Target, a bacterial putative Se/S carrier protein-like domain-containing protein: MKFERYIYLMVRDGLIIFNSVHKVMSAEKYLKSCGVNAKVMPVPRQLSSDCGLALVFPLDELEVTRTVLAEPEYAEHSLYALEAGGEYRLMR

Starting binder, a 117-residue nanobody (VHH): QVQLQESGGGLVEAGGSLRLSCLGSGLISEVYRYGWFRQAPGKEREFVASINRHGTITNYADSVKGRFTISRDNAKNTVYLQMSSLKPEDTAVYYCAGKRLIEPLVWGQGTQVTVSS

Structure prediction before any mutation:
Amino acid sequence: MKFERYIYLMVRDGLIIFNSVHKVMSAEKYLKSCGVNAKVMPVPRQLSSDCGLALVFPLDELEVTRTVLAEPEYAEHSLYALEAGGEYRLMR
Amino acid sequence: QVQLQESGGGLVEAGGSLRLSCLGSGLISEVYRYGWFRQAPGKEREFVASINRHGTITNYADSVKGRFTISRDNAKNTVYLQMSSLKPEDTAVYYCAGKRLIEPLVWGQGTQVTVSS
């Protein structure tokens, strides 16, 4: 009911945008194999007018996620944090 | 579907201790962080404590630091809140919550804790 604004007191979500759907799908699989609870979602409209796909993941898992994103095939990406006000903040 | 069921609430004297349990069932693999919230009569529901799925990262509200401990037992799919040095102002309905990606929080039905002076 009235507790959606309290969600950010627990933990924030992170979001990754890649330049291809193939990378989204392969990164999701790789992240899951590393224990990161990642999920595919549409790119939020505030970040792009295009109909694209992104990955959402728990910011608790940021360190493991960054290790995966350092691989050459994932080097071209944008990483965001979802802030308490509902805005996405670029982290890189 | 994820279901959460709290237990362990009751009446306890000030200075006493109580352990709350939150049993998760269903698609609990989707929950990556659990939390406890509480709501006293006439007040807004407030954050108490949270723990990640691995048990390695915990957070506490300032009002309970040093007195309450959140923990979990993954084999039993259960999250605990150990409450110590209880005060009458800790009187509230305590709710377990589960955080999934992009979905609304999953809530239990709540368990009453009453601390008498």

The site comprised helical target residues R5, Y6, I7 and L9, strand residues including D13, K39, M41, V56, F57, P58 and Y88, and loop residues including M10, V11, G35, N37 and D60. Numbering is sequential along each chain and follows no antibody scheme. All structures and outcomes described here were predicted computationally, and none was checked by experiment.

In the starting model, the nanobody's framework met the target helix, with F37 against Y6 and M10, F47 against L9, and E44 paired with R5. From CDR3, K99 formed a salt bridge with target D13, L105 rested on I7 and M10, and L101 and I102 lay against the strands. From CDR1, Y32 hydrogen bonded to target D13 and R33 paired with D60. Each round was compared with the baseline, the best design up to that point.

## Round 1: Y32V and I102Q

Together, Y32V in CDR1 and I102Q in CDR3 made the nanobody much more likely to bind, by the model. Q102 kept the isoleucine's packing on target M41 and V56 while adding hydrogen bonds to D13 and Y88. V32 gave up the tyrosine's contacts with target D13 and V11, stayed on P58 and reached N37. Binder R53, H54 and K99 also gained contacts. Glutamine plausibly suited this partly polar surface, although neither mutation could be credited alone. Both entered the baseline.

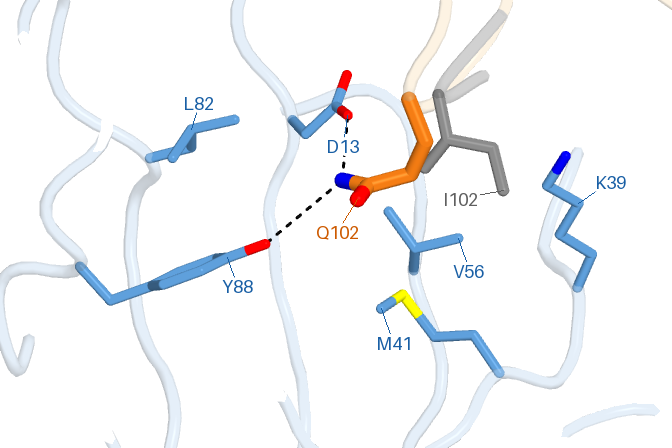
I102Q near target D13, M41, V56 and Y88, with the old side chain in gray, the new one in orange and target residues in blue. These views use one predicted model apiece and draw its polar contacts as dashes; the description keeps to bonds found in a majority of the models.

## Round 2: S50E

S50E in CDR2 was predicted to be strongly deleterious. The serine had only grazed target M10, whereas the glutamate pressed against it. Binder R33 lost its hydrogen bond to the M10 backbone, and I57 left target D60. A carboxylate was probably a poor neighbor for the nonpolar methionine, and its bulk may have disturbed nearby residues.

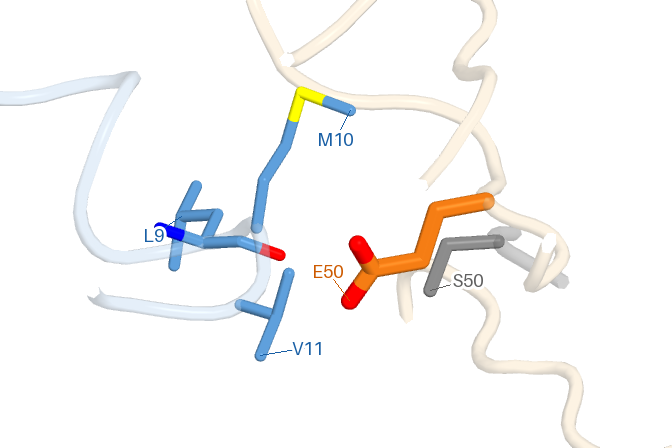
S50E with target L9, M10 and V11.

## Round 3: H54N

The CDR2 mutation H54N was computed to be neutral. The histidine had packed on target G35 and hydrogen bonded to its backbone, but the asparagine found no stable partner, and binder R53 came away from target N37. These contacts apparently contributed little. H54 stayed in the baseline.

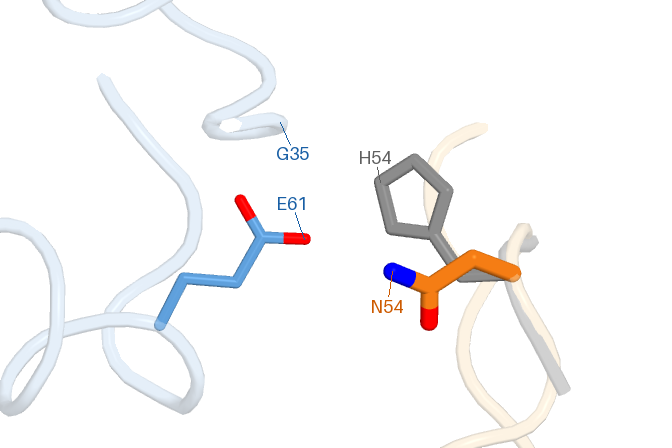
H54N with target G35 and E61.

## Round 4: R33I

With R33I in CDR1, the modelled interface deteriorated sharply. Isoleucine preserved the packing on target M10 and V11 and added P58, but could form neither the arginine's hydrogen bond to the M10 backbone nor its salt bridge with D60. Binder F47 and R53 also lost contacts. Nonpolar packing seemed unable to replace the polar interactions here.

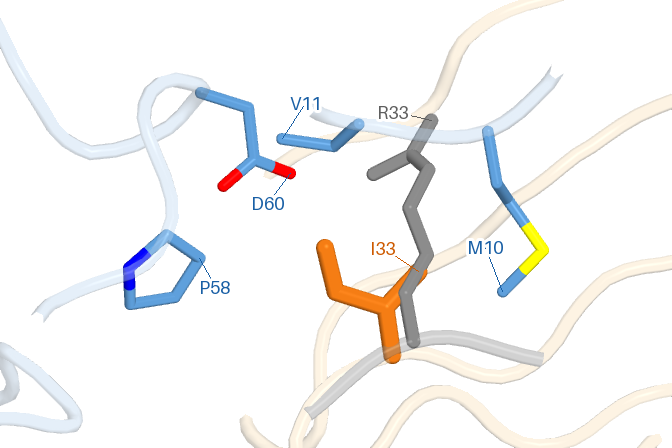
R33I among target M10, V11, P58 and D60.

## Round 5: R53K and G98K

Combining R53K in CDR2 with G98K in CDR3 was expected to hurt. K53 only brushed target N37, on which the arginine had packed, and K98 remained as marginal to M10 as the glycine. Binder K99 lost its contact with target V11. The lysines thus brought no new interaction, though the cost could not be assigned to either one.

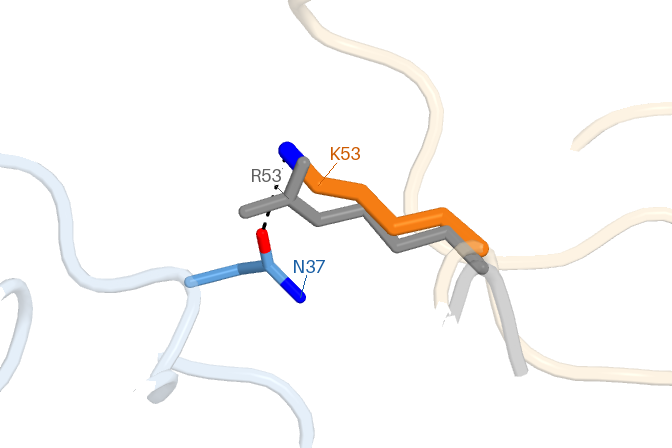
R53K beside target N37.

## Round 6: A97L

A97L, at the base of CDR3, left the nanobody far less likely to bind, by the model. The leucine packed on target M10, which the alanine had scarcely reached, and binder E103 gained a salt bridge with target K39. However, binder R45, F47 and L101 lost their packing on target Y6, L9 and K39, respectively. The larger side chain probably wedged the surrounding surfaces apart.

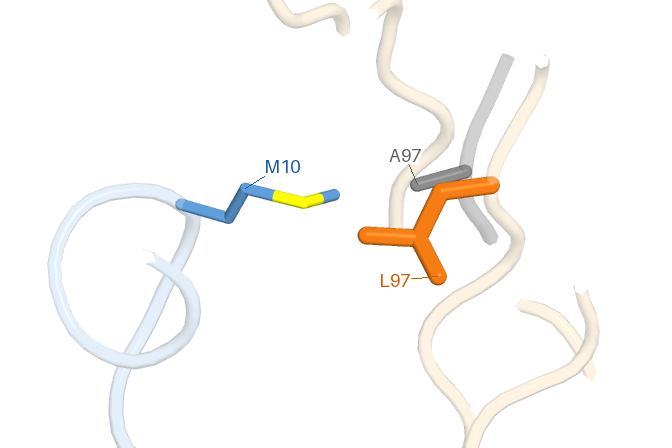
A97L beside target M10.

## Round 7: Q102I and L105P

The CDR3 pair Q102I and L105P was computed to be unfavorable. Restoring isoleucine removed the hydrogen bonds to target D13 and Y88 and exchanged packing on M41 for K39. P105 kept target I7 and reached E4, but lost the leucine's contacts with Y6 and M10. New packing by binder F47, S50 and L101 did not compensate, and either mutation could have been responsible.

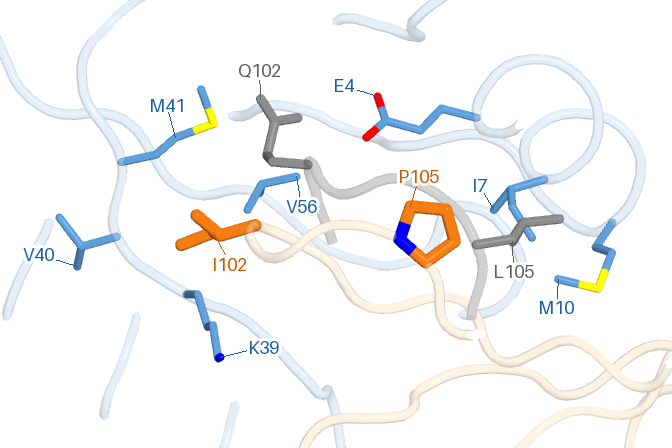
Q102I and L105P with target E4, I7, M10, K39, M41 and V56.

## Round 8: G98S

G98S in CDR3 left the modelled interface about as good as before. Like the glycine, the serine made only glancing contact with target M10, and no other contacts changed. The position appeared to have room for a small side chain without profiting from it, and G98 was retained.

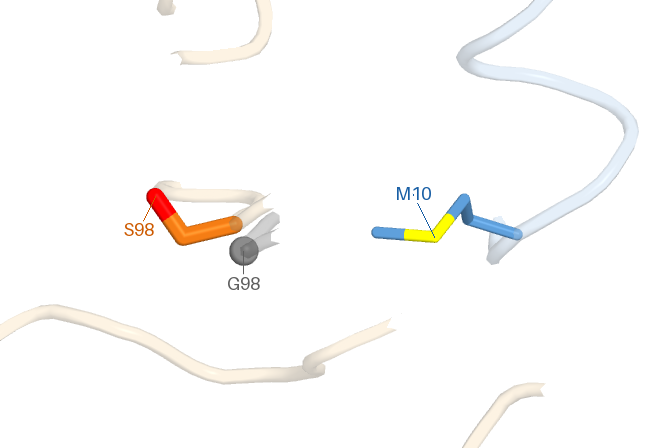
G98S beside target M10.

## Round 9: G35F

G35F, at the end of CDR1, was expected to hurt severely. The binder's glycine had sat just at the edge of contact with target M10, and with phenylalanine the complex could not be modelled reliably. No new contacts could be interpreted, but an aromatic ring may simply not have fitted in the space left by glycine.

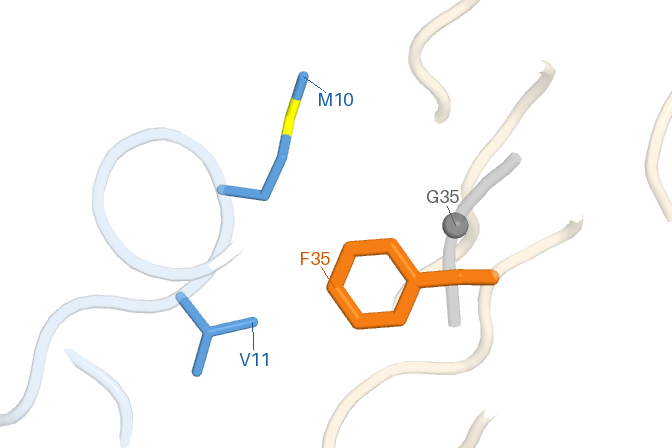
G35F near target M10 and V11.

## Round 10: I57R

I57R in CDR2 was predicted to be beneficial. The isoleucine had only packed on target D60, while the arginine kept that packing and added a hydrogen bond to its backbone. A long, positively charged hydrogen bond donor was presumably a better match for the acidic loop containing D60 and E61. R57 was carried forward.

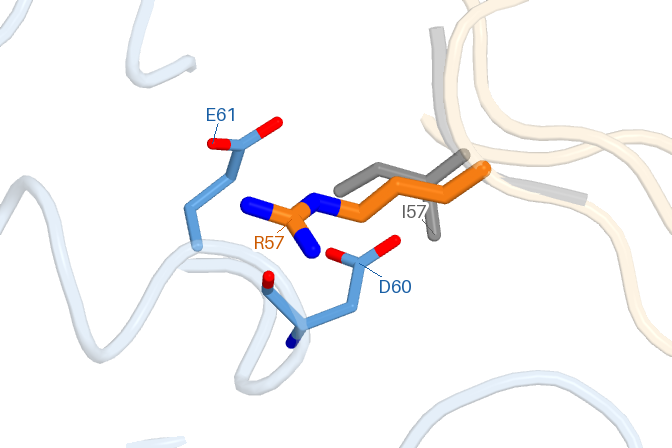
I57R with target D60 and E61.

## Round 11: S50L and R53S

When S50L and R53S were introduced together in CDR2, the modelled interface deteriorated. L50 packed on target M10, and S53 replaced the arginine's packing on N37 with a hydrogen bond. The nanobody shifted, so that its R33 moved off target V11 toward R12, P58 and D60, its F37 left Y6, and its E44 lost the salt bridge with R5. As in round 2, bulk at position 50 may have crowded M10, although R53S could also have contributed.

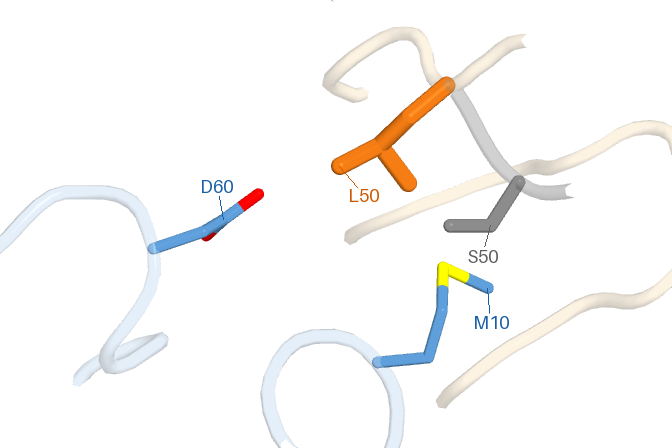
S50L with target M10 and D60.

## Round 12: G35D

The CDR1 mutation G35D was computed to be highly unfavorable. The nanobody adopted a different pose, in which the aspartate lay marginally against target V64 instead of near M10. Since both phenylalanine and aspartate had fared badly, lack of room was a plausible common cause, perhaps compounded here by charge.

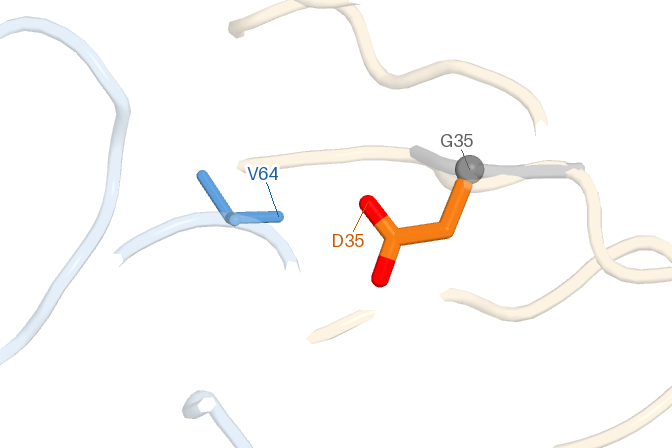
G35D and target V64, with the previous binder superimposed on the new pose.

## Round 13: Y34L

By the model, Y34L in CDR1 made binding less likely. Neither residue did more than skim target M10, yet the pose shifted. Binder R33, F37 and E44 lost target V11, Y6 and R5, respectively, while R33 gained packing on D60, F37 on I7 and E46 on F3. Direct contacts at position 34 did not explain this, and the tyrosine may instead have supported the nanobody's own structure.

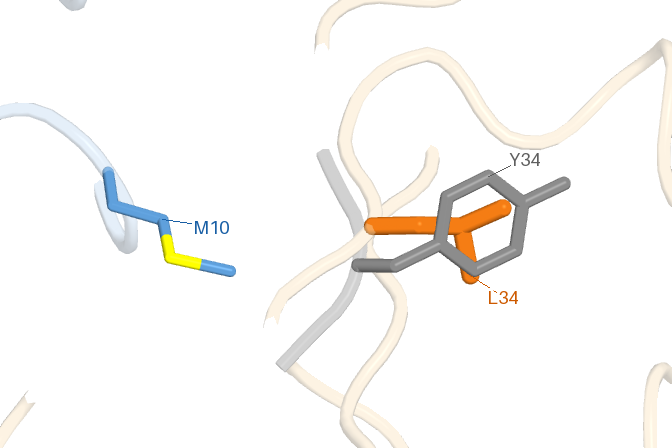
Y34L beside target M10.

## Round 14: R33D

The CDR1 charge reversal R33D was computed to be favorable. The aspartate still packed on target M10 and V11, and hydrogen bonded to the backbone of V11 instead of M10. The arginine's salt bridge with target D60 passed to binder R57, replacing that residue's earlier contacts with D60. Alongside round 4, this suggested that position 33 needed a polar group to engage the target backbone, but no positive charge once R57 was present. D33 joined the baseline.

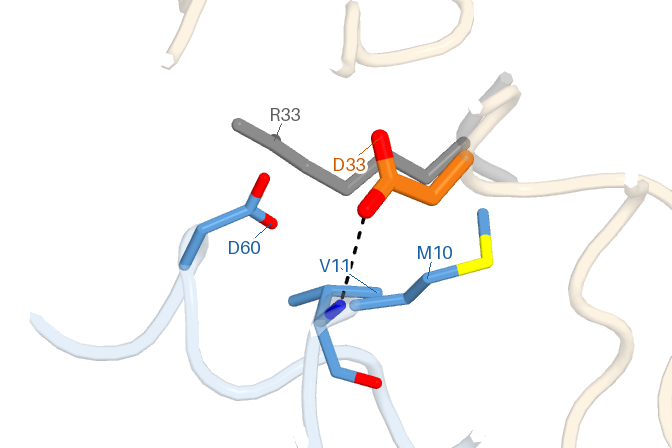
R33D among target M10, V11 and D60.

## Round 15: H54N

On the updated baseline, H54N was predicted to be neutral. The histidine now hydrogen bonded to target E61 as well as to the G35 backbone, and the asparagine again held no lasting contact. The agreement with round 3 suggested that these bonds were dispensable, perhaps because water could replace them. The baseline was unchanged.

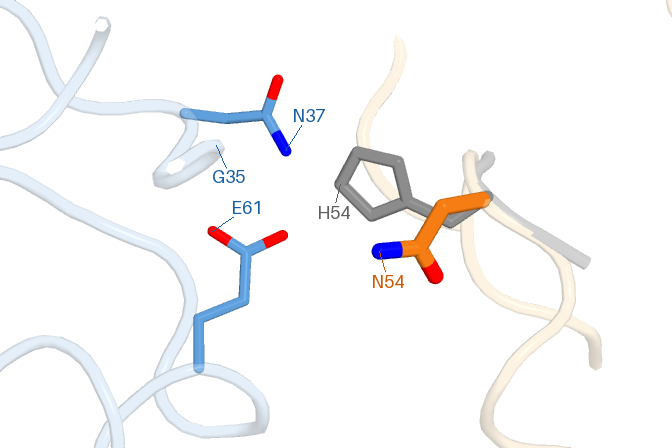
H54N with target G35, N37 and E61.

## Round 16: L105I

L105I in CDR3 was expected to hurt. The isoleucine retained packing on target Y6 and I7 but no longer reached M10. Because the two side chains are equal in size and similarly nonpolar, shape was the likely cause: leucine branches farther from the backbone and could span all three residues.

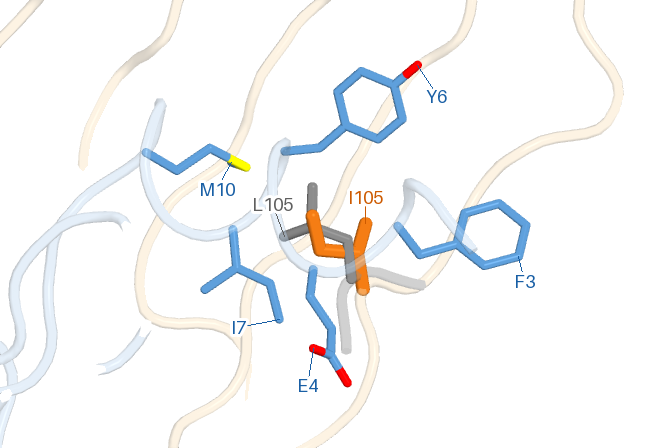
L105I with target Y6, I7 and M10.

## Round 17: D33L and L101A

D33L in CDR1 with L101A in CDR3 was predicted to be severely deleterious, and no dependable pose emerged. The aspartate had hydrogen bonded to the backbone of target V11, which a leucine side chain cannot do. L101 had packed on target K39, V56, F57 and P58, a surface probably too broad for alanine. Either loss, or both, could have accounted for the result.

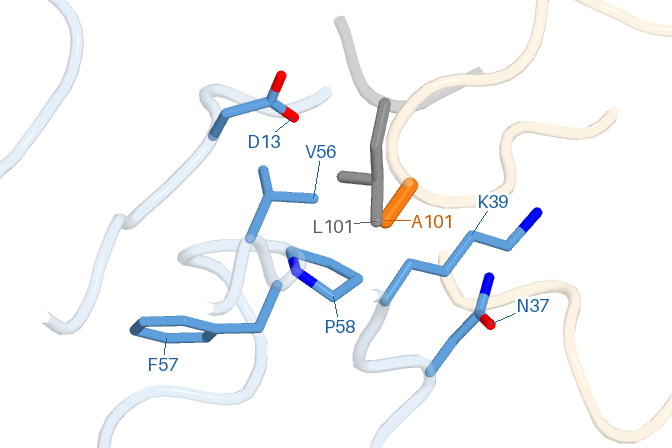
L101A with target K39, V56, F57 and P58.

## Round 18: L105A

Shortening the CDR3 side chain with L105A made the modelled interface deteriorate greatly. Of the leucine's partners, target Y6, I7 and M10, the alanine kept only I7, and binder W107 also lost its packing on Y6. Proline, isoleucine and alanine had each lost M10, which suggested that the leucine's full reach across this hydrophobic patch mattered.

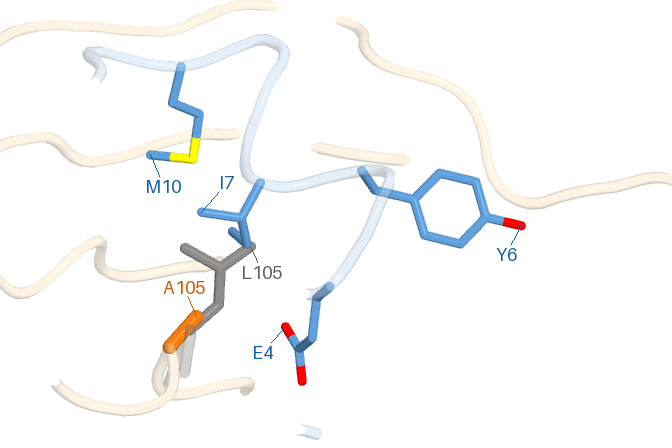
L105A with target Y6, I7 and M10.

## Round 19: S29A and G35S

The CDR1 combination of S29A and G35S was computed to be unfavorable. A29 formed a backbone hydrogen bond to target N37, which the serine had hardly contacted, and S35 packed on M10. Binder V32 moved from target N37 to V11, and F47 and S50 gained contacts with the helix, but E44 lost R5 and R45 lost Y6. Even serine may have been too large at binder position 35, although its effect was not separated from that of S29A.

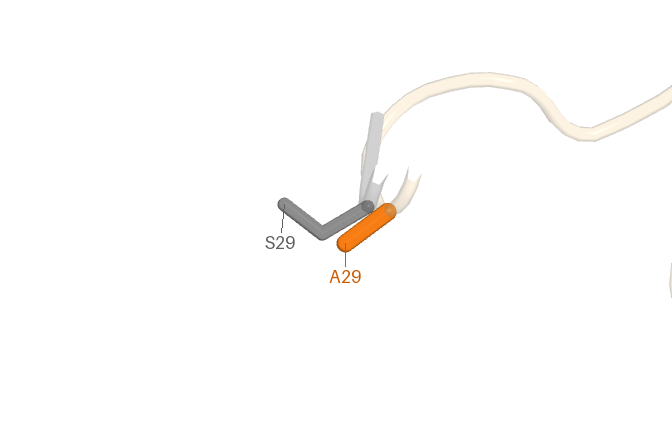
S29A, with no target residue near enough to be drawn.

## The resulting design and the target's preferences

The best design was the baseline established in round 14, carrying Y32V, R33D, I57R and I102Q. Its interface was modelled with confidence, and it was predicted to be much more likely to bind than the starting nanobody.

Final sequence: QVQLQESGGGLVEAGGSLRLSCLGSGLISEVVDYGWFRQAPGKEREFVASINRHGTRTNYADSVKGRFTISRDNAKNTVYLQMSSLKPEDTAVYYCAGKRLQEPLVWGQGTQVTVSS

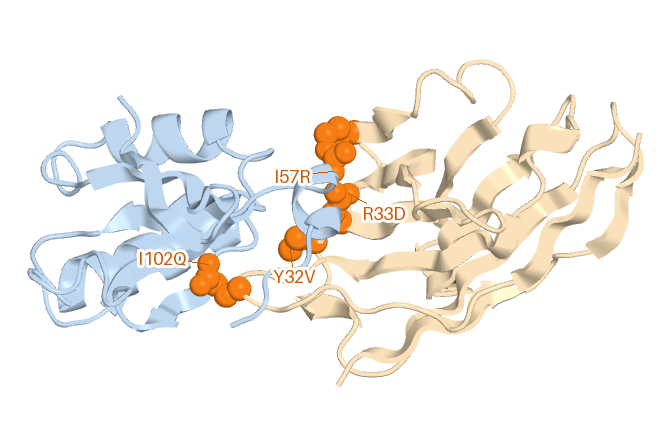
The whole final complex, with the target in pale blue, the binder in pale orange and side chains that differ from the start as orange spheres.

The predictions favored hydrophobic coverage of target Y6, I7, L9 and M10, supplied by binder F37, F47, W107 and L105, with leucine preferred over every replacement tried at 105. Binder L101 covered a second patch around target V56, F57 and P58, although it was never mutated alone. Polar partners surrounded these patches: binder K99 and Q102 engaged target D13, Q102 also bonded to Y88, and E44 paired with R5. The model preferred glutamine at 102 in combination with valine at 32, arginine at 57 facing target D60, and, with that arginine present, aspartate at 33 against the V11 backbone.

The predictions disfavored a purely nonpolar side chain at binder position 33, the replacement of Y34 with leucine, and added bulk or charge beside target M10, where the small binder residues G35, S50 and A97 were best left alone. Asparagine at 54 and serine at 98 were tolerated without benefit. Overall, the model favored a binder that left room for M10, kept its framework seated on the helix, and met the neighboring polar groups with complementary side chains.